Scientist: The target is 2-phospho-L-lactate guanylyltransferase, with this sequence: MQATAYTYDPDTRTGQVLLDDGTPVPFDAPAFDRGGLRLLRPGQRVRIEVEGTAGSEGEKDGRRITLVTLQTF

The starting antibody Fv, numbered sequentially along its heavy (HC) and light (LC) chains, is: VH: EVQLVESGAEVKKPGSSVKVSCKASGDTFSNLALSWVRQAPGQGLEWMGGIIILISKTNYAQKFQGRVTITADESTSTAYMELSSLRSEDTAVYYCARILLSHDSPGQAKLGMDVWGQGTTVTVSS VL: QSALTQPASVSGSLGQSVTISCTGSSSDIGGSHSVSWYQQHPGKAPNLMIYDTTRASGVSNRFSGSKSGNTASLTISGLQAEDEADYYCSSLPNLTNLVFGGGTKLTVL

A model of the two together, with the target as the first chain:
């Protein structure tokens, strides 16, 4: 699925992306490192892979990011 | 350090509109997510809506749907909240606040409103 | 009517500890919802004290937050006169949605 990079800490290689509805979903270093990117900038479009279930109406999203990479990759 | 400065106090008649500004400094404006919260005299805090500036995404509390519009002007680093069809019950202090998004690895996102404007008093009277 | 329930008031003596509760439904506070706590003195804007279980920058370690099930708690140890204020909890599921508790007035005796 696609998302927008929101935050990225280059020291930890962790950050958050925004889903198209504005929901923030964090990613960890393994998810980032597998994607082959050197860094992320706010506003950058990315492709993500997720595990878990999307939140139901009025509940927090339970999805966990397993990959952050280029949209075409 | 992020600072938020709101526009001055306003006195309005019922049925009119008010537009409160929130000028941000100390960070790249497009990276901010802002919330609008009001507080009537002697009452608690009430969320009105918010904006994620980077993606121009707005959301409004159901109570205010149709009466509130939140916008942002990147050229002036200023967000706006406009409330229409004012009633006496809309007399309140109106705050803008920056939503902090923090996260522990590998934990979940942590959220809070860490920077607040000074508040704008809006009085609605005939 | 707030989606989150707080006691209307709590009190404690100087130097003691007090705990303020914040309870909601599983859809408002349960799971991975981020709960934050705000202190507000009369005539002032609210001030972030705790987000999730992390103290905000510059906040004394006398303030701590916890969450269990559908109840979040703010504990203030070593009460001081300046801790007398209103305290609000909030649940933030995302960047553009949140709810507030009704607020708790803390009186320091």
């Amino acid at each position: 699925m696609q998302a927008t990079a929101y935050t990225y800490d280059p020291d930890t290689r962790t950050g958050q992306v925004l889903l198209d509805d504005g929901t923030p979903v964090p990613f960890d270093a393994p998810a980032f490192d597998r994607g082959g990117l050197r860094l992320l900038r706010p506003g950058q479009r990315v492709r993500i892979e997720v595990e878990g279930t999307a939140g139901s109406e009025g509940e927090k999203d339970g999805r966990r990011i397993t990959l952050v990479t280029l949209q075409t990759f | 350090e992020v600072q938020l400065v709101e526009s001055g106090a306003e006195v309005k008649k019922p049925g009119s509109s008010v537009k409160v500004s929130c000028k941000a400094s100390g960070d790249t404006f497009s990276n901010l997510a802002l919330s609008w919260v009001r507080q009537a005299p002697g009452q608690g805090l009430e969320w009105m809506g918010g904006i994620i500036i980077l993606i121009s995404k707005t959301n409004y509390a159901q109570k205010f749907q149709g009466r509130v519009t939140i916008t942002a002007d990147e050229s002036t680093s200023t967000a706006y909240m406009e409330l229409s069809s004012l009633r006496s019950e809309d007399t309140a202090v109106y705050y803008c606040a920056r939503i902090l998004l923090s996260h522990d690895s590998p934990g979940q996102a942590k959220l809070g409103m860490d920077v607040w404007g000074q508040g704008t008093t809006v009085t609605v009277s005939s | 009517q707030s989606a989150l329930t707080q006691p209307a008031s709590v009190s404690g003596s100087l130097g003691q500890s007090v705990t303020i509760s914040c309870t909601g439904s599983s859809s408002d506070i349960g799971g991975s919802h981020s709960v934050s706590w705000y202190q507000q003195h009369p005539g002032k804007a609210p001030n972030l004290m705790i987000y999730d279980t992390t103290r905000a920058s510059g906040v004394s370690n006398r303030f701590s937050g916890s969450k269990s099930g559908n109840t979040a708690s703010l504990t203030i140890s070593g009460l001081q006169a300046e801790d007398e204020a209103d305290y609000y909890c909030s649940s933030l599921p995302n960047l553009t949605n949140l709810v507030f508790g009704g607020g708790t007035k803390l009186t320091v005796l």

Every structure and binding outcome discussed here is a computational prediction, not a measurement.

Might the HC H103W candidate be expected to bind the target more poorly than the starting design?

Colleague: No; it should bind better, and it becomes the reference, the design that further edits build on. In CDR-H3, the histidine hydrogen-bonds to target Q16 and lies against Q16 and P26. Tryptophan keeps all of that and also reaches target P24, so its larger ring probably covers this proline-rich strand more fully. Elsewhere, CDR-L1 gains contacts with target E57, G58 and E59, while HC L101 loses touch with target Y6.

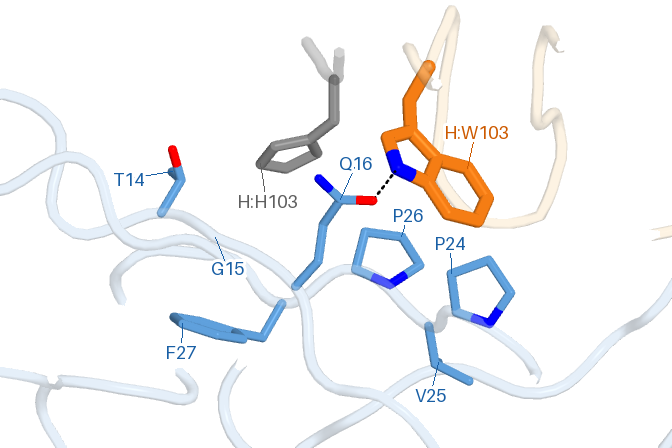
HC H103W is shown with the old side chain in gray, the new one in orange, and target residues including Q16, P24 and P26 in blue. In every panel, a dashed line is a polar contact in that particular model; only those that persist from model to model count as bonds in the text.

Scientist: Which direction does the affinity move with HC L101Y?

Colleague: Sharply downward, by prediction. This CDR-H3 leucine rests against target Q16 and P24, whereas the tyrosine candidate cannot be placed on the target with confidence. The site may suit a compact nonpolar side chain and lack room for a rigid ring.

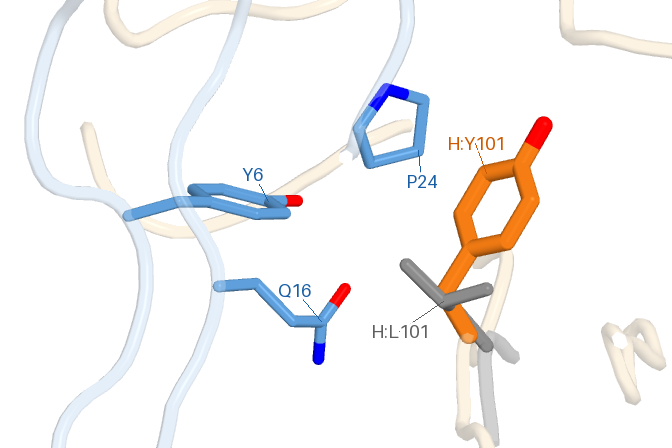
HC L101Y is shown with target Y6, Q16 and P24.

Scientist: Is it correct to say that HC P106S/LC S26H outperforms the reference?

Colleague: Yes; it is predicted to bind better, and both edits are carried forward. LC S26 only grazes target G58, while the longer histidine hydrogen-bonds to target E59. HC 106 stays marginal, trading a faint contact with target P26 for one with K60. The new bond to the acidic loop is a plausible cause, but the paired edits cannot be credited separately.

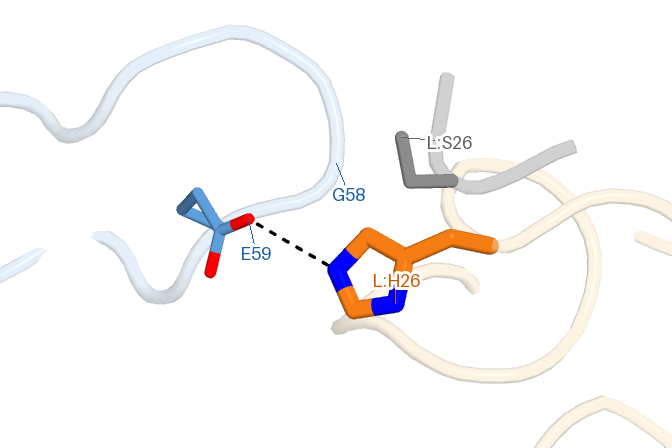
LC S26H is shown with target G58 and E59.

Scientist: Does LC L95Q reduce how well the binder holds onto the target?

Colleague: Yes, the predicted hold is greatly reduced. The CDR-L3 leucine sits against target P24, and with glutamine no reliable binding arrangement emerges. A proline ring offers a nonpolar surface, which probably gives a polar amide little in return for the water it sheds.

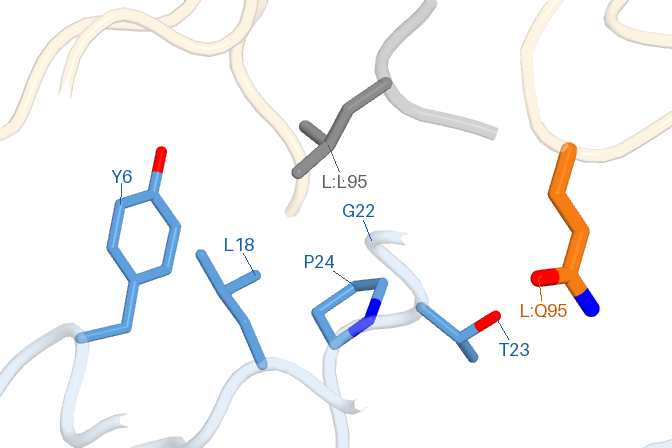
LC L95Q is overlaid on the reference pose, with target Y6, L18 and P24.

Scientist: Might HC A33V/HC K57V be expected to bind more poorly?

Colleague: No; binding should be similar, so the reference stays. HC 33 only brushes target Y6 as either alanine or valine. HC K57 lies against target D21, while the shorter valine hardly reaches D20 and D21. Unless the edits offset each other, the lysine contributes little despite its acidic neighbors.

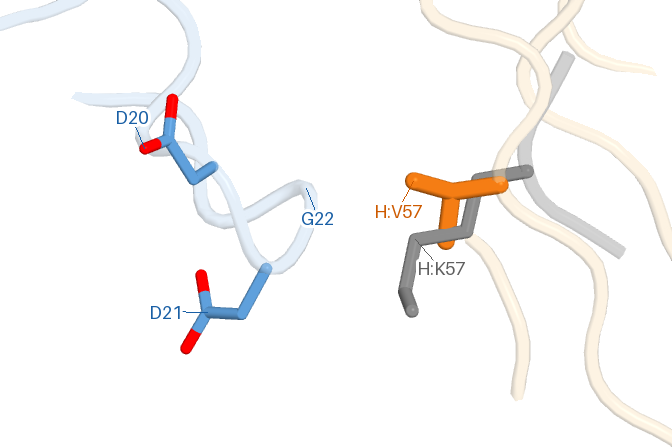
HC K57V is shown with target D20, D21 and G22.

Scientist: Which way does affinity move with LC H26Y?

Colleague: It is predicted to stay about where it is, and histidine is kept. Tyrosine preserves the hydrogen bond to target E59 and adds packing against it, while HC S106 gains a hydrogen bond to target K60. Either polar ring seems able to serve the glutamate, and the extra contacts bring no clear benefit.

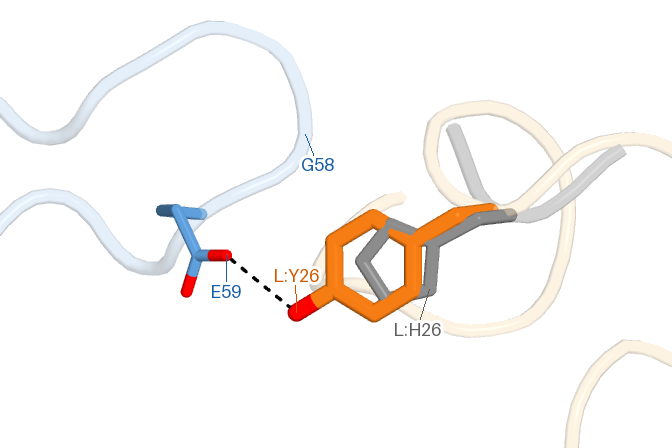
LC H26Y is shown with target G58 and E59.

Scientist: Does the reversion HC W103H outperform the reference?

Colleague: No; it is predicted to underperform. In the current reference, tryptophan spans target Q16, P24, V25 and P26. Histidine retains the Q16 hydrogen bond but gives up P24 and V25. Although HC L101 and LC L95 regain contact with target Y6, the comparison again suggests that broad coverage of the strand is what favors tryptophan.

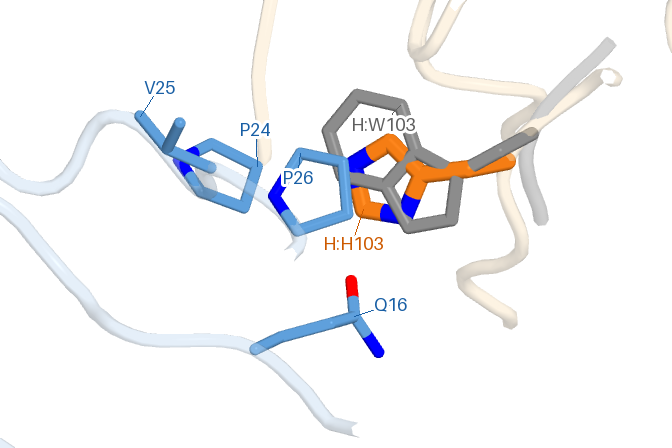
HC W103H is shown with target Q16, P24, V25 and P26.

Scientist: Does HC W103D/HC Q108Y loosen the hold on the target?

Colleague: Yes, the modelled hold is far weaker. Aspartate loses the hydrogen bond to target Q16 and only skims Q16 and P26. Tyrosine at HC 108 still leans on target K60 but lacks the glutamine's hydrogen bond to the D61 backbone. The binder also shifts, and LC H26 loses its bond to target E59. A small charged group is probably a poor replacement for the tryptophan ring, though either edit could contribute.

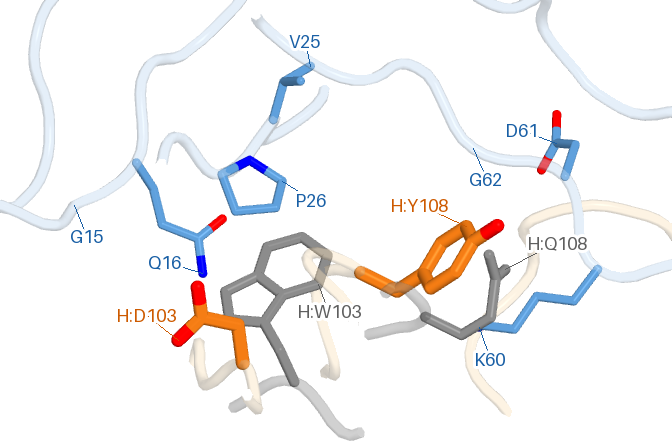
HC W103D/HC Q108Y is shown with target Q16, P26, K60 and D61.

Scientist: Might HC L54S be expected to bind more poorly?

Colleague: Yes, much poorer binding is expected. This CDR-H2 leucine nestles against target Y6, P42 and G43, and the serine candidate has no dependable placement. Serine is probably too small and polar to cover the tyrosine and proline rings.

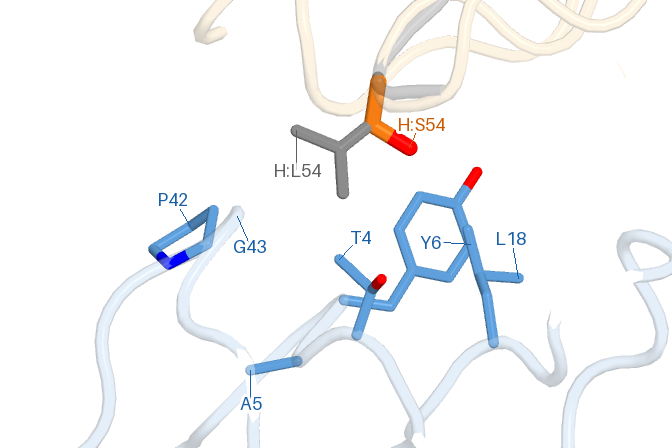
HC L54S is overlaid on the reference pose, with target Y6, P42 and G43.

Scientist: Where does affinity go with HC L101Q/HC Q108R?

Colleague: Steeply downward in the prediction. In the reference, HC L101 meets target Q16 and P24, while HC Q108 touches target K60 and bonds to the D61 backbone. The candidate's pose is too uncertain to assign new contacts. Glutamine may spoil the nonpolar packing, and arginine may be repelled by target K60, but the effects cannot be separated.

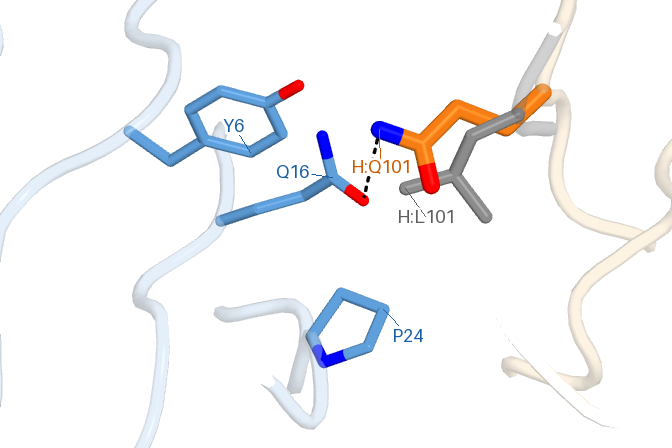
HC L101Q is shown with target Y6, Q16 and P24.

Scientist: Is it fair to say that HC I52R outperforms the reference?

Colleague: No; its predicted binding is far worse. The CDR-H2 isoleucine lies against target G22, where the absence of a side chain allows a close approach to the backbone. Arginine yields no convincing complex, perhaps because a long, charged side chain cannot be accommodated there.

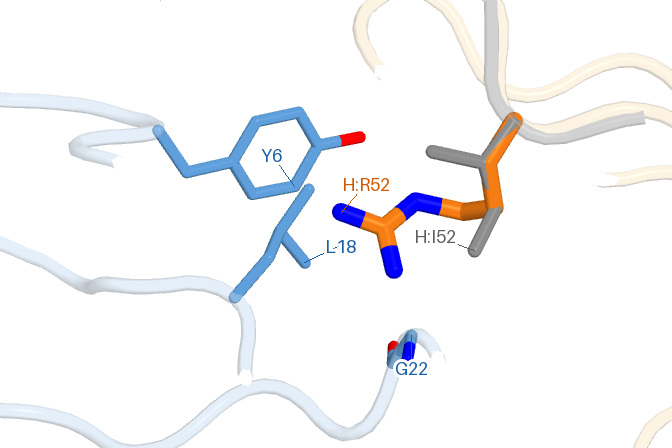
HC I52R is overlaid on the reference pose, with target Y6, L18 and G22.

Scientist: Does LC S32G weaken the hold?

Colleague: No, the predicted hold is essentially unaffected, and serine stays. It hydrogen-bonds to the backbone of target G58 and E59 and rests against E59 and K60. Glycine instead makes a backbone hydrogen bond to target K60, while LC H33 picks up the G58 backbone. The loops seem able to meet in alternative ways, which may make this side chain dispensable.

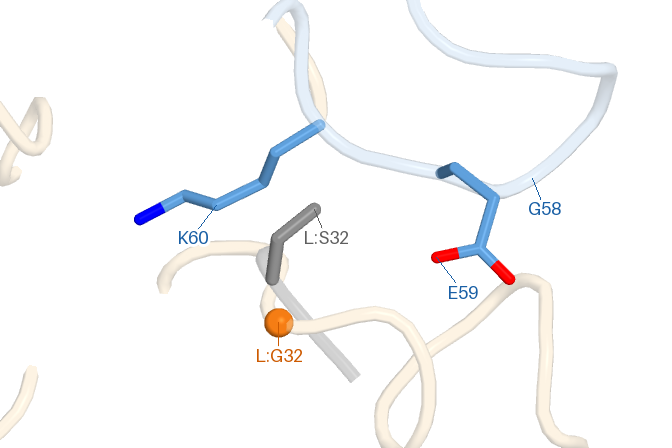
LC S32G is shown with target G58, E59 and K60.

Scientist: Might HC L101E/LC L95D bind more poorly?

Colleague: Yes, far poorer binding is expected. Both leucines touch target P24, and HC L101 also meets Q16. With the acidic pair, no trustworthy pose is found. Burying negative charges around a proline is likely to be costly, although this candidate does not show each edit's share.

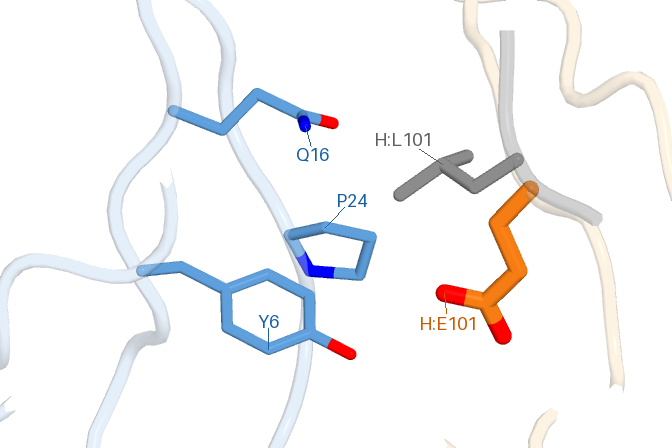
HC L101E is overlaid on the reference pose, with target Y6, Q16 and P24.

Scientist: Which direction does affinity take with LC L95N?

Colleague: A long way downward, as computed. Asparagine is close to leucine in size, yet the packing on target P24 gives way to an unsettled pose. Together with the glutamine result, this suggests that the position needs nonpolar character and that bulk alone is not enough.

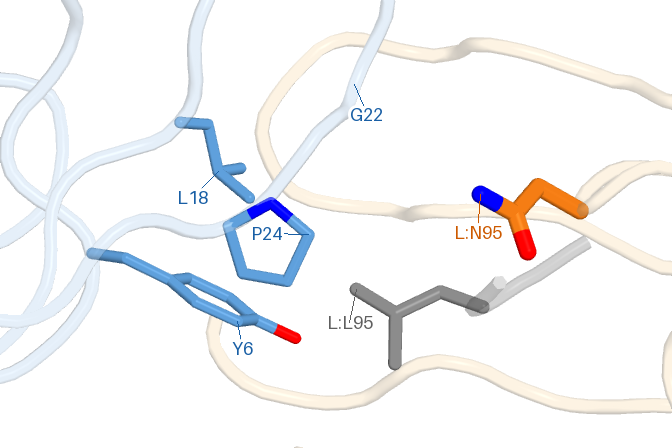
LC L95N is overlaid on the reference pose, with target Y6, L18, G22 and P24.

Scientist: Is it correct to say that HC N31L outperforms the reference?

Colleague: Correct; it is predicted to bind better and becomes the new reference. The CDR-H1 asparagine hydrogen-bonds to target Y6 through its backbone, so the bond can survive a change of side chain. Leucine keeps it and adds packing against target Y6 and P42, probably extending the nonpolar patch that HC L54 already covers.

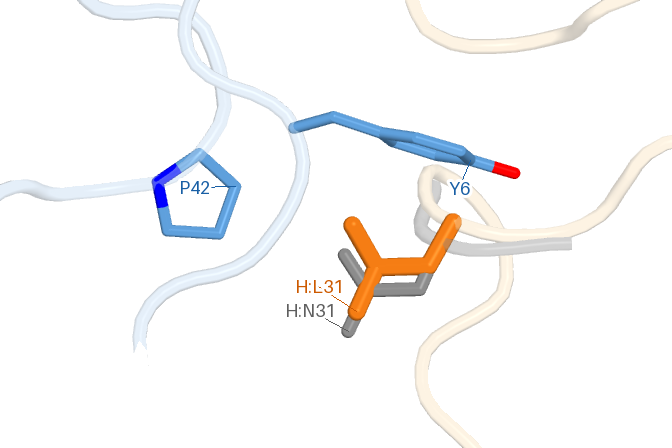
HC N31L is shown with target Y6 and P42.

Scientist: Does HC K57R reduce the hold on the target?

Colleague: No, the hold is expected to be much the same, so lysine remains. Both side chains lie against target D21, and arginine adds a hydrogen bond to its backbone. That bond may merely replace one with water. As the earlier valine candidate also suggests, this position seems tolerant.

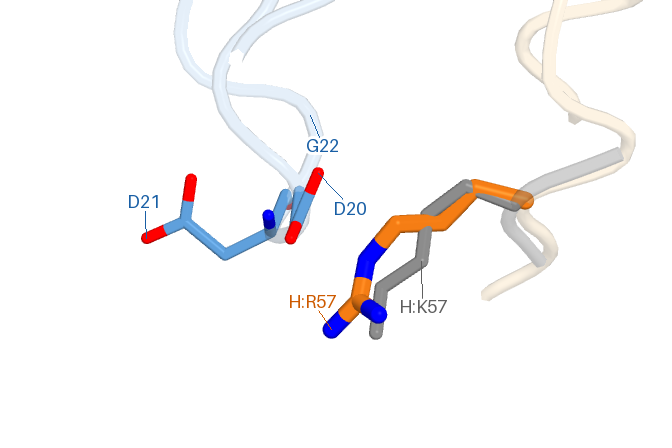
HC K57R is shown with target D20, D21 and G22.

Scientist: Might LC G31P be expected to bind more poorly?

Colleague: No; binding should be similar, and the edit is not kept. Glycine scarcely reaches target G58, whereas proline rests against target K60. LC H26 and LC S32 gain packing on target G58, but the serine loses its bond to the E59 backbone. These small exchanges may roughly cancel.

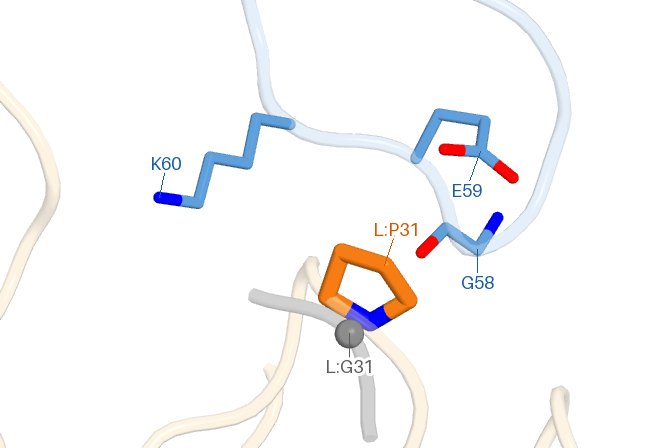
LC G31P is shown with target G58, E59 and K60.

Scientist: Which candidate is best overall?

Colleague: The one carrying HC N31L/HC H103W/HC P106S/LC S26H. It is predicted to bind far better than the starting design, and its interface is modelled with confidence. Its sequence is: VH: EVQLVESGAEVKKPGSSVKVSCKASGDTFSLLALSWVRQAPGQGLEWMGGIIILISKTNYAQKFQGRVTITADESTSTAYMELSSLRSEDTAVYYCARILLSWDSSGQAKLGMDVWGQGTTVTVSS VL: QSALTQPASVSGSLGQSVTISCTGSHSDIGGSHSVSWYQQHPGKAPNLMIYDTTRASGVSNRFSGSKSGNTASLTISGLQAEDEADYYCSSLPNLTNLVFGGGTKLTVL

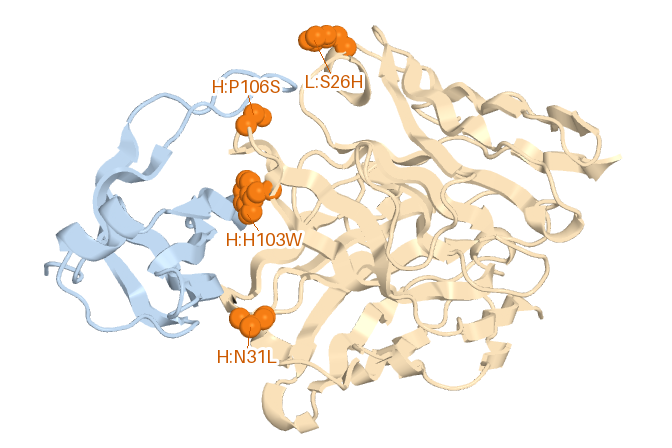
The whole final complex is shown with the target in pale blue, the binder in pale orange, and side chains that differ from the start as orange spheres.

Scientist: What does this target want from a binder?

Colleague: The predictions favor nonpolar coverage of its strands. Around target Q16, P24 and P26, that means tryptophan at HC 103, combining a broad ring with a hydrogen bond, and leucines at HC 101 and LC 95. Around target Y6 and P42, they favor leucines at HC 31 and HC 54, with HC I52 against target G22. HC I55 also covers target T4 and L18, though no edit tests it.

The charged target loop from E57 to D61 takes polar partners, including histidine or tyrosine at LC 26 and, in the best candidate, LC H33 and HC Q108. There is latitude at LC 31, LC 32 and HC 57, where changed contacts make little predicted difference.

The predictions argue against polar or charged replacements at HC 52, HC 54 and LC 95, and probably at HC 101, where they appear only in paired edits. They also disfavor tyrosine at HC 101 and giving up the large ring at HC 103.